User: The target is LLM class flavin-dependent oxidoreductase, from Actinomycetes, and the binder is a nanobody.
Target sequence: MTPGTVLDAVRAYREAFRPSEVLSEPYVLVSADVVVAADDETARRLASPYGRWVLSIRSGHGAIPFPSPDEAAAHRWTDQERELVADRVSTQFAGVPEAVAEKLGALRRATDADELLITTITHRHADRVRSYELLARAWEKQDW
Starting binder sequence: EVQLVESGGGLVQAGGSLRLSCVASGIKVRVAVLAWYRQPPGNERDWVATILPKETDYADSVKGRFTVSRDNAKNTLYLQMNSLEPEDTATYYCWDKLEFIWGQGTLVTVSS

Predicted complex (target, then binder):
Amino acid sequence: MTPGTVLDAVRAYREAFRPSEVLSEPYVLVSADVVVAADDETARRLASPYGRWVLSIRSGHGAIPFPSPDEAAAHRWTDQERELVADRVSTQFAGVPEAVAEKLGALRRATDADELLITTITHRHADRVRSYELLARAWEKQDW
Amino acid sequence: EVQLVESGGGLVQAGGSLRLSCVASGIKVRVAVLAWYRQPPGNERDWVATILPKETDYADSVKGRFTVSRDNAKNTLYLQMNSLEPEDTATYYCWDKLEFIWGQGTLVTVSS
């Protein structure tokens, strides 16, 4: 899902919303897949298996374990495979903490989201934890 | 084998325009997830733009000035750069997100 596609989905939800006893106003939760590292090259490398992992899910054989960057780099992409994953791969944010926080802030402002749900997947658990830690610090410093 | 080759860099005065090309082989640009990055002298690579099937996403610093397009017949991605500023001086790289492959880069120098 691309940034423009997210905006379209939010608009459609808001336009169709009907108040109820449980919820009188629309509540918008937007999810984002991110990978944060201390430098851009590391972040891009940690994020690089994402396409291969999405491919495993959409091929109908169940998700593989999230590969290492080297394992993912061995895959030879066909045109059909690229088309199958392009939308999902294009929505992942990877980068240094301040850059990712800026993109998430822009996403929140563009969608007027009430909540952002941040997900991170990496080959090594430690990299996932570090990504959340780095993002959290940069997010606290974000000007709102 | 996938290869990306950038060209079109050079010296241009501030306010000027330049079009960069990224010629791909071993991959069709029609279906690729491609991006432009730039590396200013002495700095890390900065994201510039990503071209997607239905849209293009741009860094705030280049919105309204830079346009990404593709020519499927020539298997080429373009970066049209207008209203260039000295801060746009960098080596510009084409990048394939799925193959994790960079081109060799093309230098753009914007004089004040």
């Amino acid at each position: 899902m691309t940034p423009g596609t997210v905006l379209d989905a939010v608009r459609a939800y808001r336009e169709a919303f009907r108040p109820s006893e449980v919820l009188s106003e629309p509540y918008v939760l937007v999810s984002a897949d991110v990978v944060v590292a201390a430098d851009d090259e590391t972040a891009r490398r940690l994020a690089s298996p994402y396409g291969r992992w999405v491919l495993s899910i959409r091929s109908g054989h169940g998700a593989i374990p999230f590969p290492s960057p080297d394992e993912a780099a061995a895959h030879r992409w066909t045109d059909q495979e690229r088309e199958l994953v392009a939308d999902r791969v294009s929505t992942q944010f990877a980068g240094v903490p301040e850059a990712v926080a800026e993109k998430l802030g822009a996403l929140r402002r563009a969608t007027d989201a009430d909540e952002l749900l941040i997900t991170t997947i990496t080959h090594r658990h430690a990299d996932r934890v570090r990504s959340y830690e780095l993002l959290a610090r940069a997010w606290e410093k974000q000007d709102w | 084998e996938v290869q990306l080759v950038e060209s079109g860099g050079g010296l241009v005065q501030a306010g000027g325009s330049l079009r960069l090309s990224c010629v791909a082989s071993g991959i069709k640009v029609r279906v690729a997830v491609l991006a432009w990055y730039r590396q200013p002298p002495g700095n890390e690579r900065d994201w510039v733009a990503t071209i997607l099937p239905k849209e293009t996403d741009y860094a705030d610093s280049v919105k309204g000035r830079f346009t990404v397009s593709r020519d499927n017949a020539k298997n080429t991605l373009y970066l049209q750069m207008n209203s260039l500023e000295p801060e746009d001086t960098a080596t510009y790289y084409c990048w394939d997100k799925l193959e994790f492959i960079w081109g060799q880069g093309t230098l753009v120098t914007v004089s004040s």

Expert: Every structure here is modelled, and every verdict on binding is a prediction drawn from a computed score of the interface, not a measurement.

User: Counting residues sequentially along each chain, the first candidate carries Leu52→Tyr in CDR2 of the binder. How does it fare against the starting design?

Expert: It outperforms the starting design in silico and becomes the incumbent. Leu52 packs against the target's Thr2 and Ser90; Tyr52 keeps only Ser90. Nearby, the binder's Pro53 gains contact with the target's Ala86, while Val33 loses it and Lys97 drops a hydrogen bond to the backbone of Gln92. The contact list alone doesn't account for the gain. One inference is that an aromatic ring with a polar hydroxyl suits this mixed surface better than a purely greasy side chain.

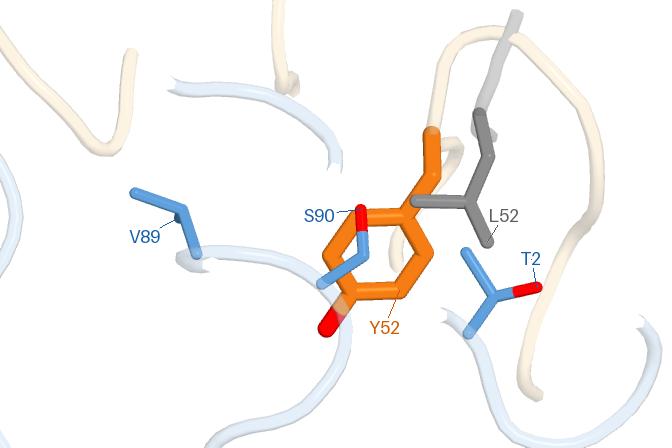
Leu52→Tyr, with the old side chain in gray, the new one in orange and the target's Thr2, Val89 and Ser90 in blue. Here and below, any dashes link polar atoms that lie close in one sampled model; the text goes by what most predictions agree on, which may be fewer bonds.

User: Next, Glu99→Asp in CDR3, which keeps the charge but shortens the side chain. What changes?

Expert: Its predicted affinity is about level with the incumbent's, so the incumbent stays. Glu99 lies along the target's Arg76 and Trp77, forms salt bridges with Arg76 and Arg82, and hydrogen-bonds to the backbone of Trp77. Asp99 retains only the salt bridge with Arg82, and the neighboring Leu98 loses its own backbone hydrogen bond to Trp77. The shorter acid probably has less reach, yet the contacts don't explain why so much loss costs nothing here.

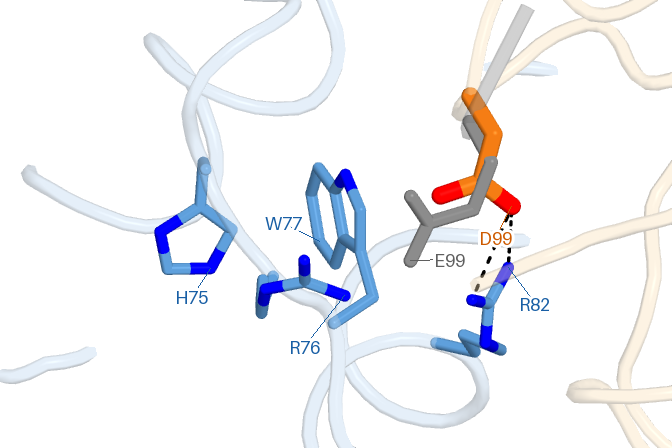
Glu99→Asp beside the target's His75, Arg76, Trp77 and Arg82.

User: The next candidate pairs two substitutions, Asp57→Tyr in CDR2 and Lys97→Gln in CDR3. Does the pair hold up?

Expert: No, it ranks far lower than the incumbent and is dropped. In the incumbent, Asp57 forms a salt bridge with the target's Lys103, and Lys97 packs against Val89. With both changed, the model can't place either new side chain reliably, so there are no new contacts to read. Tyr57 can't replace the negative charge facing Lys103, which may contribute, but the pair doesn't show which substitution does the damage.

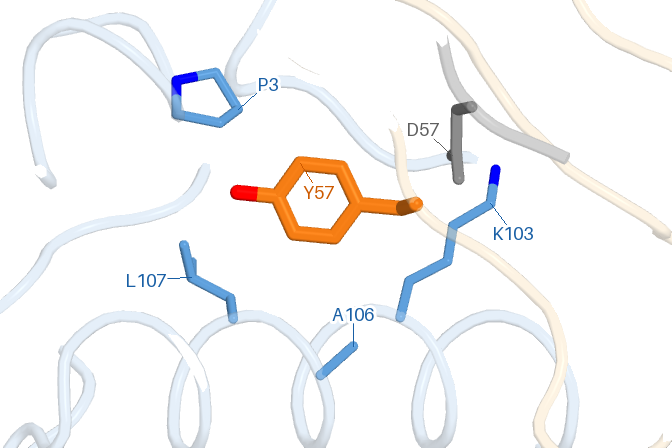
Asp57→Tyr near the target's Pro3, Lys103, Ala106 and Leu107.

User: What about Asp96→Asn in CDR3, nearly the same size but without the charge?

Expert: This one is predicted to diminish binding greatly, and the incumbent stays. Asp96 makes a salt bridge with the target's Arg82; Asn96 holds no lasting contact with the target. Val31 also loses Asp79, Pro53 loses Ala86, and Leu98 loses its backbone hydrogen bond to Trp77. New hydrogen bonds from the backbone of Gly26 to Arg82 and from Lys97 to the backbone of Gln92 don't compensate. With size almost unchanged, the likeliest reason is the missing negative charge opposite an arginine.

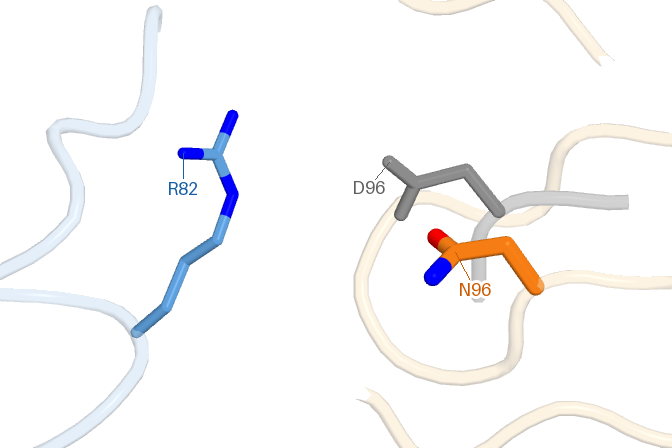
Asp96→Asn facing the target's Arg82.

User: Back in CDR2, Pro53→Phe swaps a compact ring for a large aromatic one. Is there more to grip?

Expert: Not by this prediction: it ranks level with the incumbent, which is kept. Pro53 rests on the target's Ala86, whereas Phe53 only grazes Glu83. Elsewhere, Val33 picks up Ser90 and Lys97 regains its hydrogen bond to the backbone of Gln92, but Glu99 loses its hydrogen bond to the backbone of Trp77. These gains and losses may roughly cancel. An added aromatic ring seems to bring little when it finds no surface to cover.

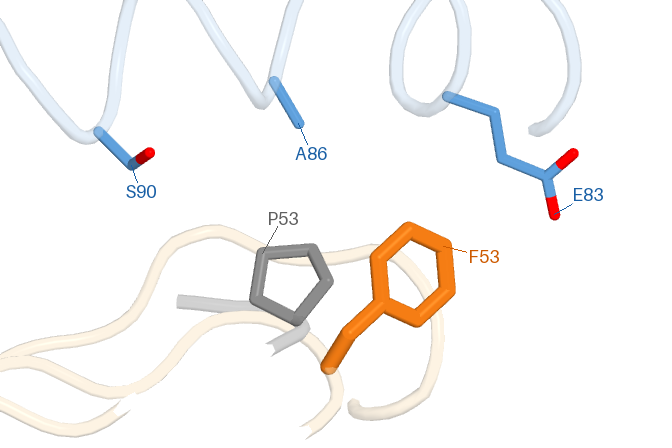
Pro53→Phe near the target's Glu83, Ala86 and Ser90.

User: Then Ile27→Trp in CDR1. Could a wider aromatic side chain cover the target's arginine better?

Expert: Its predicted affinity is lower, so Ile27 remains. Both side chains pack on the target's Arg82, and no other contact is recorded as changing. The contacts therefore don't explain the drop. Trp is much bulkier than Ile, and fitting it in may carry a cost, but that is only a guess.

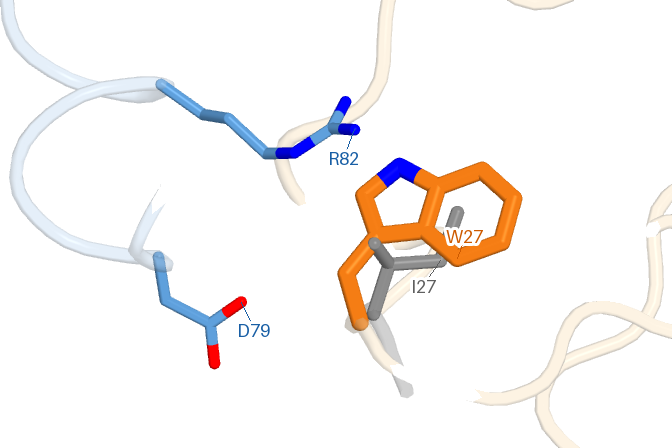
Ile27→Trp against the target's Asp79 and Arg82.

User: Another double candidate: Lys28→Ser in CDR1 with Glu99→Pro in CDR3. Where does it land?

Expert: It underperforms the incumbent in silico and isn't carried forward. Lys28 packs on the target's Asp79 and hydrogen-bonds to it through its backbone; Ser28 keeps only the backbone bond. Pro99 still touches Trp77 but loses Glu99's salt bridges with Arg76 and Arg82. Further off, Trp47 loses Lys103, Pro53 loses Ala86, and Leu98 loses its backbone bond to Trp77. Proline has no charge to offer the two arginines, a plausible part of the loss, though the two substitutions can't be separated.

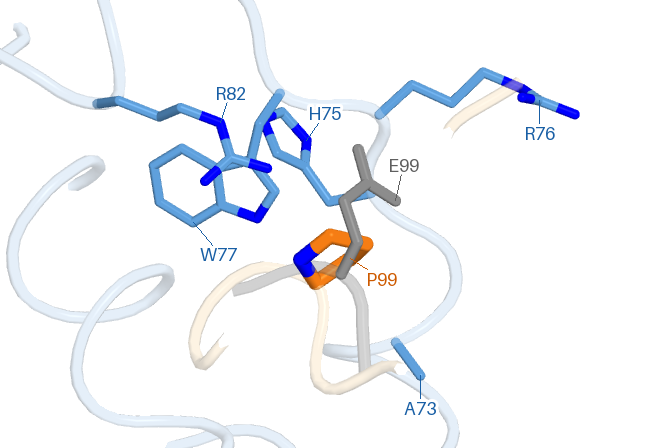
Glu99→Pro beside the target's Ala73, His75, Arg76, Trp77 and Arg82.

User: Asp57→Tyr returns, this time together with Glu99→Asp. Does the new partner help?

Expert: The pair still ranks lower than the incumbent, which stands. Here Tyr57 does settle, packing on the target's Pro3, but the salt bridge between Asp57 and Lys103 is gone. Asp99 again keeps Arg82 and loses the contacts with Arg76 and Trp77, and Leu98's backbone bond to Trp77 goes too. The binder's Arg45 also ends up near the target's Arg44, placing like charges together. Since Glu99→Asp alone comes out level in this same background, Tyr57 is a suspect, but the two may also act jointly.

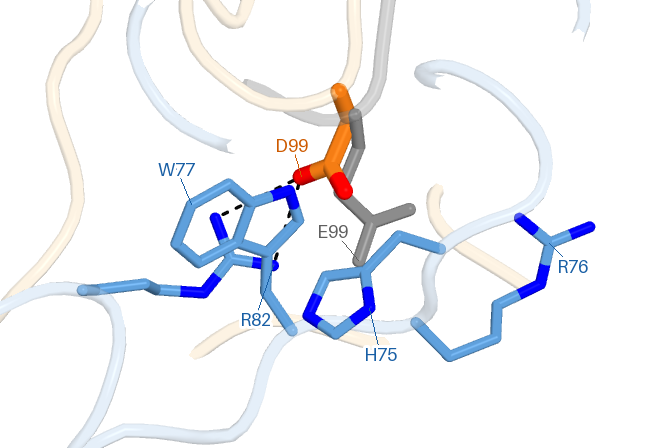
Glu99→Asp, from the pair with Asp57→Tyr, beside the target's His75, Arg76, Trp77 and Arg82.

User: Now Ala32→Met in CDR1, a long flexible side chain in place of a tiny one. What does the model make of it?

Expert: It is predicted to diminish binding by a wide margin, and Ala32 stays. Ala32 makes only slight contact with the target's Arg82, so little is lost there directly. Met32 has no placement the model can trust. The size increase is the obvious suspect: there may be no room for a longer side chain at this position.

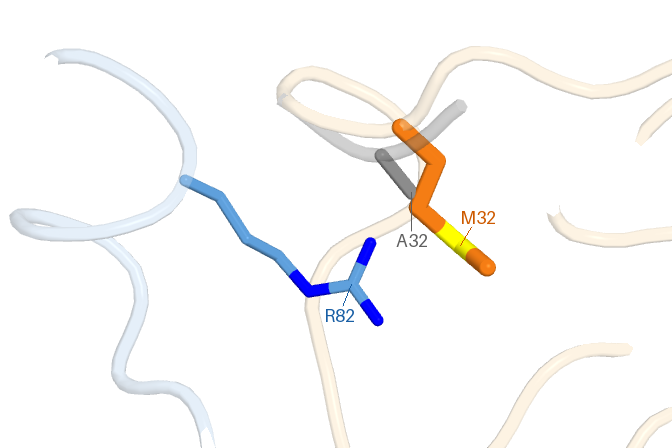
Ala32→Met near the target's Arg82.

User: Glu55→Ser in CDR2 removes a charge and most of the side chain. Does that matter?

Expert: Apparently not: predicted affinity is essentially unchanged, and the incumbent is retained. Glu55 packs on the target's Thr2, while Ser55 makes no lasting contact. Losing it at no predicted cost suggests that this contact contributes little.

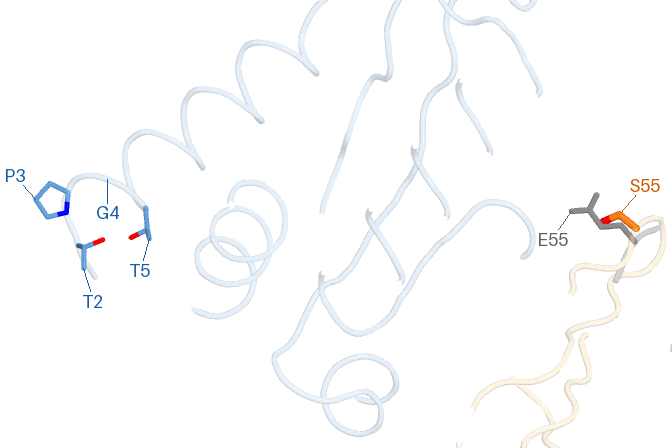
Glu55→Ser near the target's Thr2, Pro3, Gly4 and Thr5.

User: In CDR3, Trp95→Tyr trades one aromatic residue for a smaller one with a hydroxyl. How does it compare?

Expert: It ranks higher and becomes the new incumbent, carrying Tyr52 and Tyr95. Trp95 packs on the target's Arg44; Tyr95 does the same and adds a hydrogen bond to it. The binder's Arg45 gains a salt bridge with Glu41, though it also sits near Arg44, and Asp46 comes close to Asp40, both pairings of like charge. Another such pairing, the binder's Asp60 with the target's Glu102, disappears. A reasonable inference is that Tyr offers Arg44 both an aromatic face and a polar group.

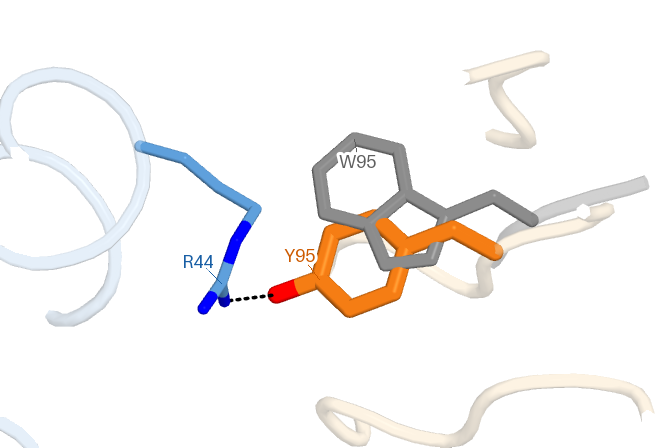
Trp95→Tyr against the target's Arg44.

User: Building on that, a candidate combines Val31→Arg in CDR1 with Tyr58→Asp in CDR2. What happens?

Expert: Predicted affinity is much lower, and neither substitution is kept. Val31 packs against the target's Asp79, Arg82 and Glu83, while Tyr58 just brushes Lys103. Neither replacement gets a dependable position in the model. Arg31 would bring positive charge near Arg82 but also near two acids, so charge alone gives no clear answer, and the pair leaves the blame unassigned.

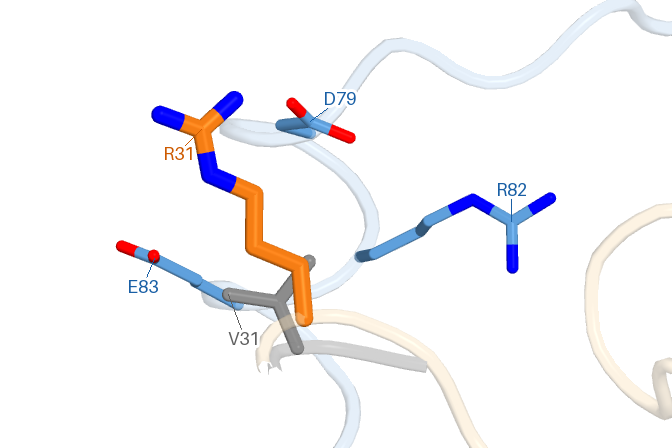
Val31→Arg, laid onto the earlier design's pose, near the target's Asp79, Arg82 and Glu83.

User: Position 52 comes up again with Tyr52→Trp. Does a still larger aromatic side chain do more?

Expert: It touches more but underperforms the incumbent in silico, so Tyr52 stays. Tyr52 packs on the target's Val89 and Ser90. Trp52 packs on Thr2, Ala86, Asp87 and Ser90 and hydrogen-bonds to Ser90, and Val33 gains Ala86, Val89 and Ser90. However, the whole binder shifts: Tyr37 loses Arg44, and Arg45 loses its salt bridge with Glu41. The bulkier ring may buy local contact at the expense of the interface's other side.

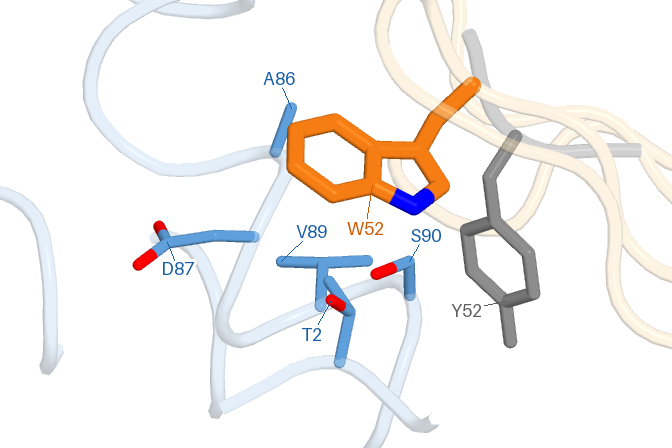
Tyr52→Trp near the target's Thr2, Ala86, Asp87, Val89 and Ser90.

User: Glu99→Asp is tried once more, now alone with Tyr95 in place. Is it still neutral?

Expert: No, this time it ranks lower, and Glu99 is kept. As before, Asp99 holds only the salt bridge with Arg82, giving up Arg76 and Trp77. Lys28 also loses its packing on Asp79, although the like-charge approach of the binder's Arg45 to Arg44 is relieved. The shorter reach is a plausible cause, but its predicted cost evidently depends on the rest of the design.

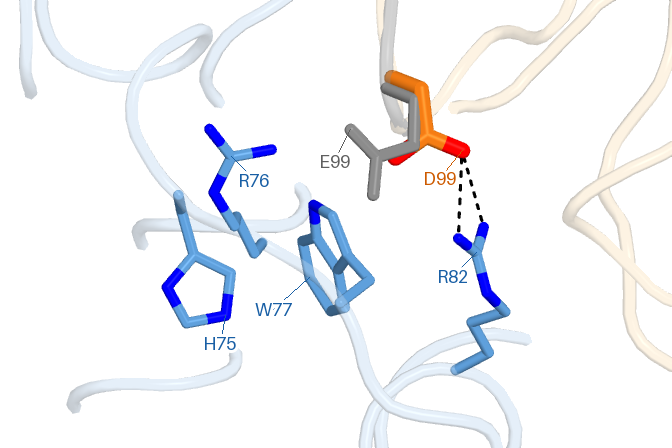
Glu99→Asp, in the design with Tyr95, beside the target's His75, Arg76, Trp77 and Arg82.

User: Next, Val31→Ser in CDR1 together with Phe100→Ile in CDR3. Both shrink the side chain. Any benefit?

Expert: The pair is predicted to boost binding, and both substitutions enter the incumbent. Val31 packs on the target's Asp79, Arg82 and Glu83; Ser31 keeps no stable contact. Ile100 covers the same three residues as Phe100: Ser48, Ala72 and Ala73. A smaller greasy side chain evidently suffices for that small-residue patch, but the contacts don't show where the gain comes from, and the credit can't be divided.

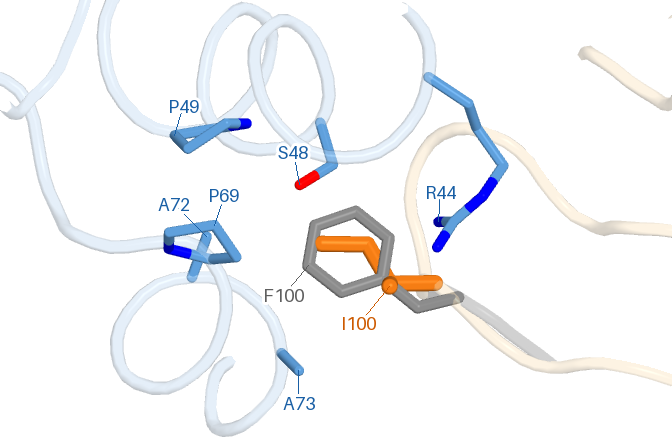
Phe100→Ile near the target's Arg44, Ser48, Pro49, Pro69, Ala72 and Ala73.

User: And Glu55→Val, a greasy replacement where serine was tried earlier?

Expert: It is on a par with the incumbent in predicted affinity, and Glu55 remains. Glu55 only skims the target's Thr2, Pro3, Gly4 and Ser90; Val55 skims Ser90 alone. As with serine, the weak contact suggests a position with little influence.

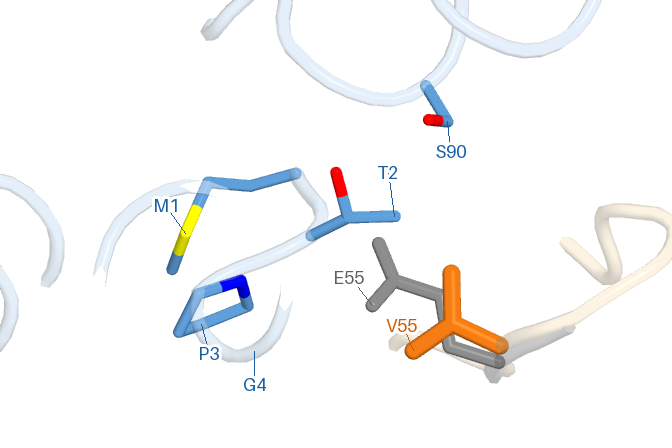
Glu55→Val near the target's Met1, Thr2, Pro3, Gly4 and Ser90.

User: Which design stands at the end, and how does it compare with the start?

Expert: The overall best carries Leu52→Tyr, Trp95→Tyr, Val31→Ser and Phe100→Ile. It ranks far higher than the starting design, and its modelled interface is confident.
Final binder sequence: EVQLVESGGGLVQAGGSLRLSCVASGIKVRSAVLAWYRQPPGNERDWVATIYPKETDYADSVKGRFTVSRDNAKNTLYLQMNSLEPEDTATYYCYDKLEIIWGQGTLVTVSS

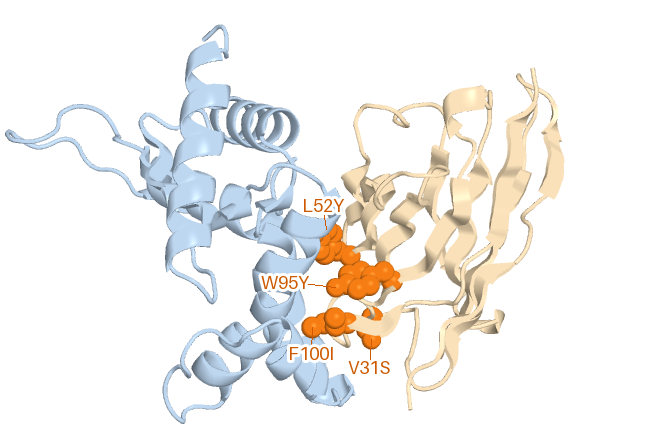
The whole final complex, with the target in pale blue, the binder in pale orange and the side chains that differ from the start as orange spheres.

User: What, then, does this target want from a binder?

Expert: The predictions favor acids in CDR3 facing the target's arginines. Asp96 opposite Arg82 is the clearest case, since removing its charge alone costs a great deal. At 99, Glu, which reaches Arg76, Arg82 and Trp77, is the safer choice; Asp is level in one background and worse in another. Asp57 opposite Lys103 also looks worth keeping, though it was only ever changed alongside something else.

Tyrosine is favored at 95, against Arg44, and at 52, near Val89 and Ser90, where it outranks both Leu and Trp. A compact greasy side chain at 100 suits the patch of Ser48, Ala72 and Ala73, but Ile100 arrived together with Ser31, so its own share is unknown. Leu98, packed on Trp77, Arg82 and Val85, looks central but was never varied.

What the predictions disfavor is bulk in CDR1: Met at 32 is strongly penalized, and Trp at 27 ranks lower than Ile. Arg at 31 fails too, though only in a pair. Extra contacts are no guarantee either, as Trp52 shows when the binder shifts. Position 55 tolerates Glu, Ser or Val, and 53 accepts Pro or Phe, so both look like places to adjust other properties at little predicted cost.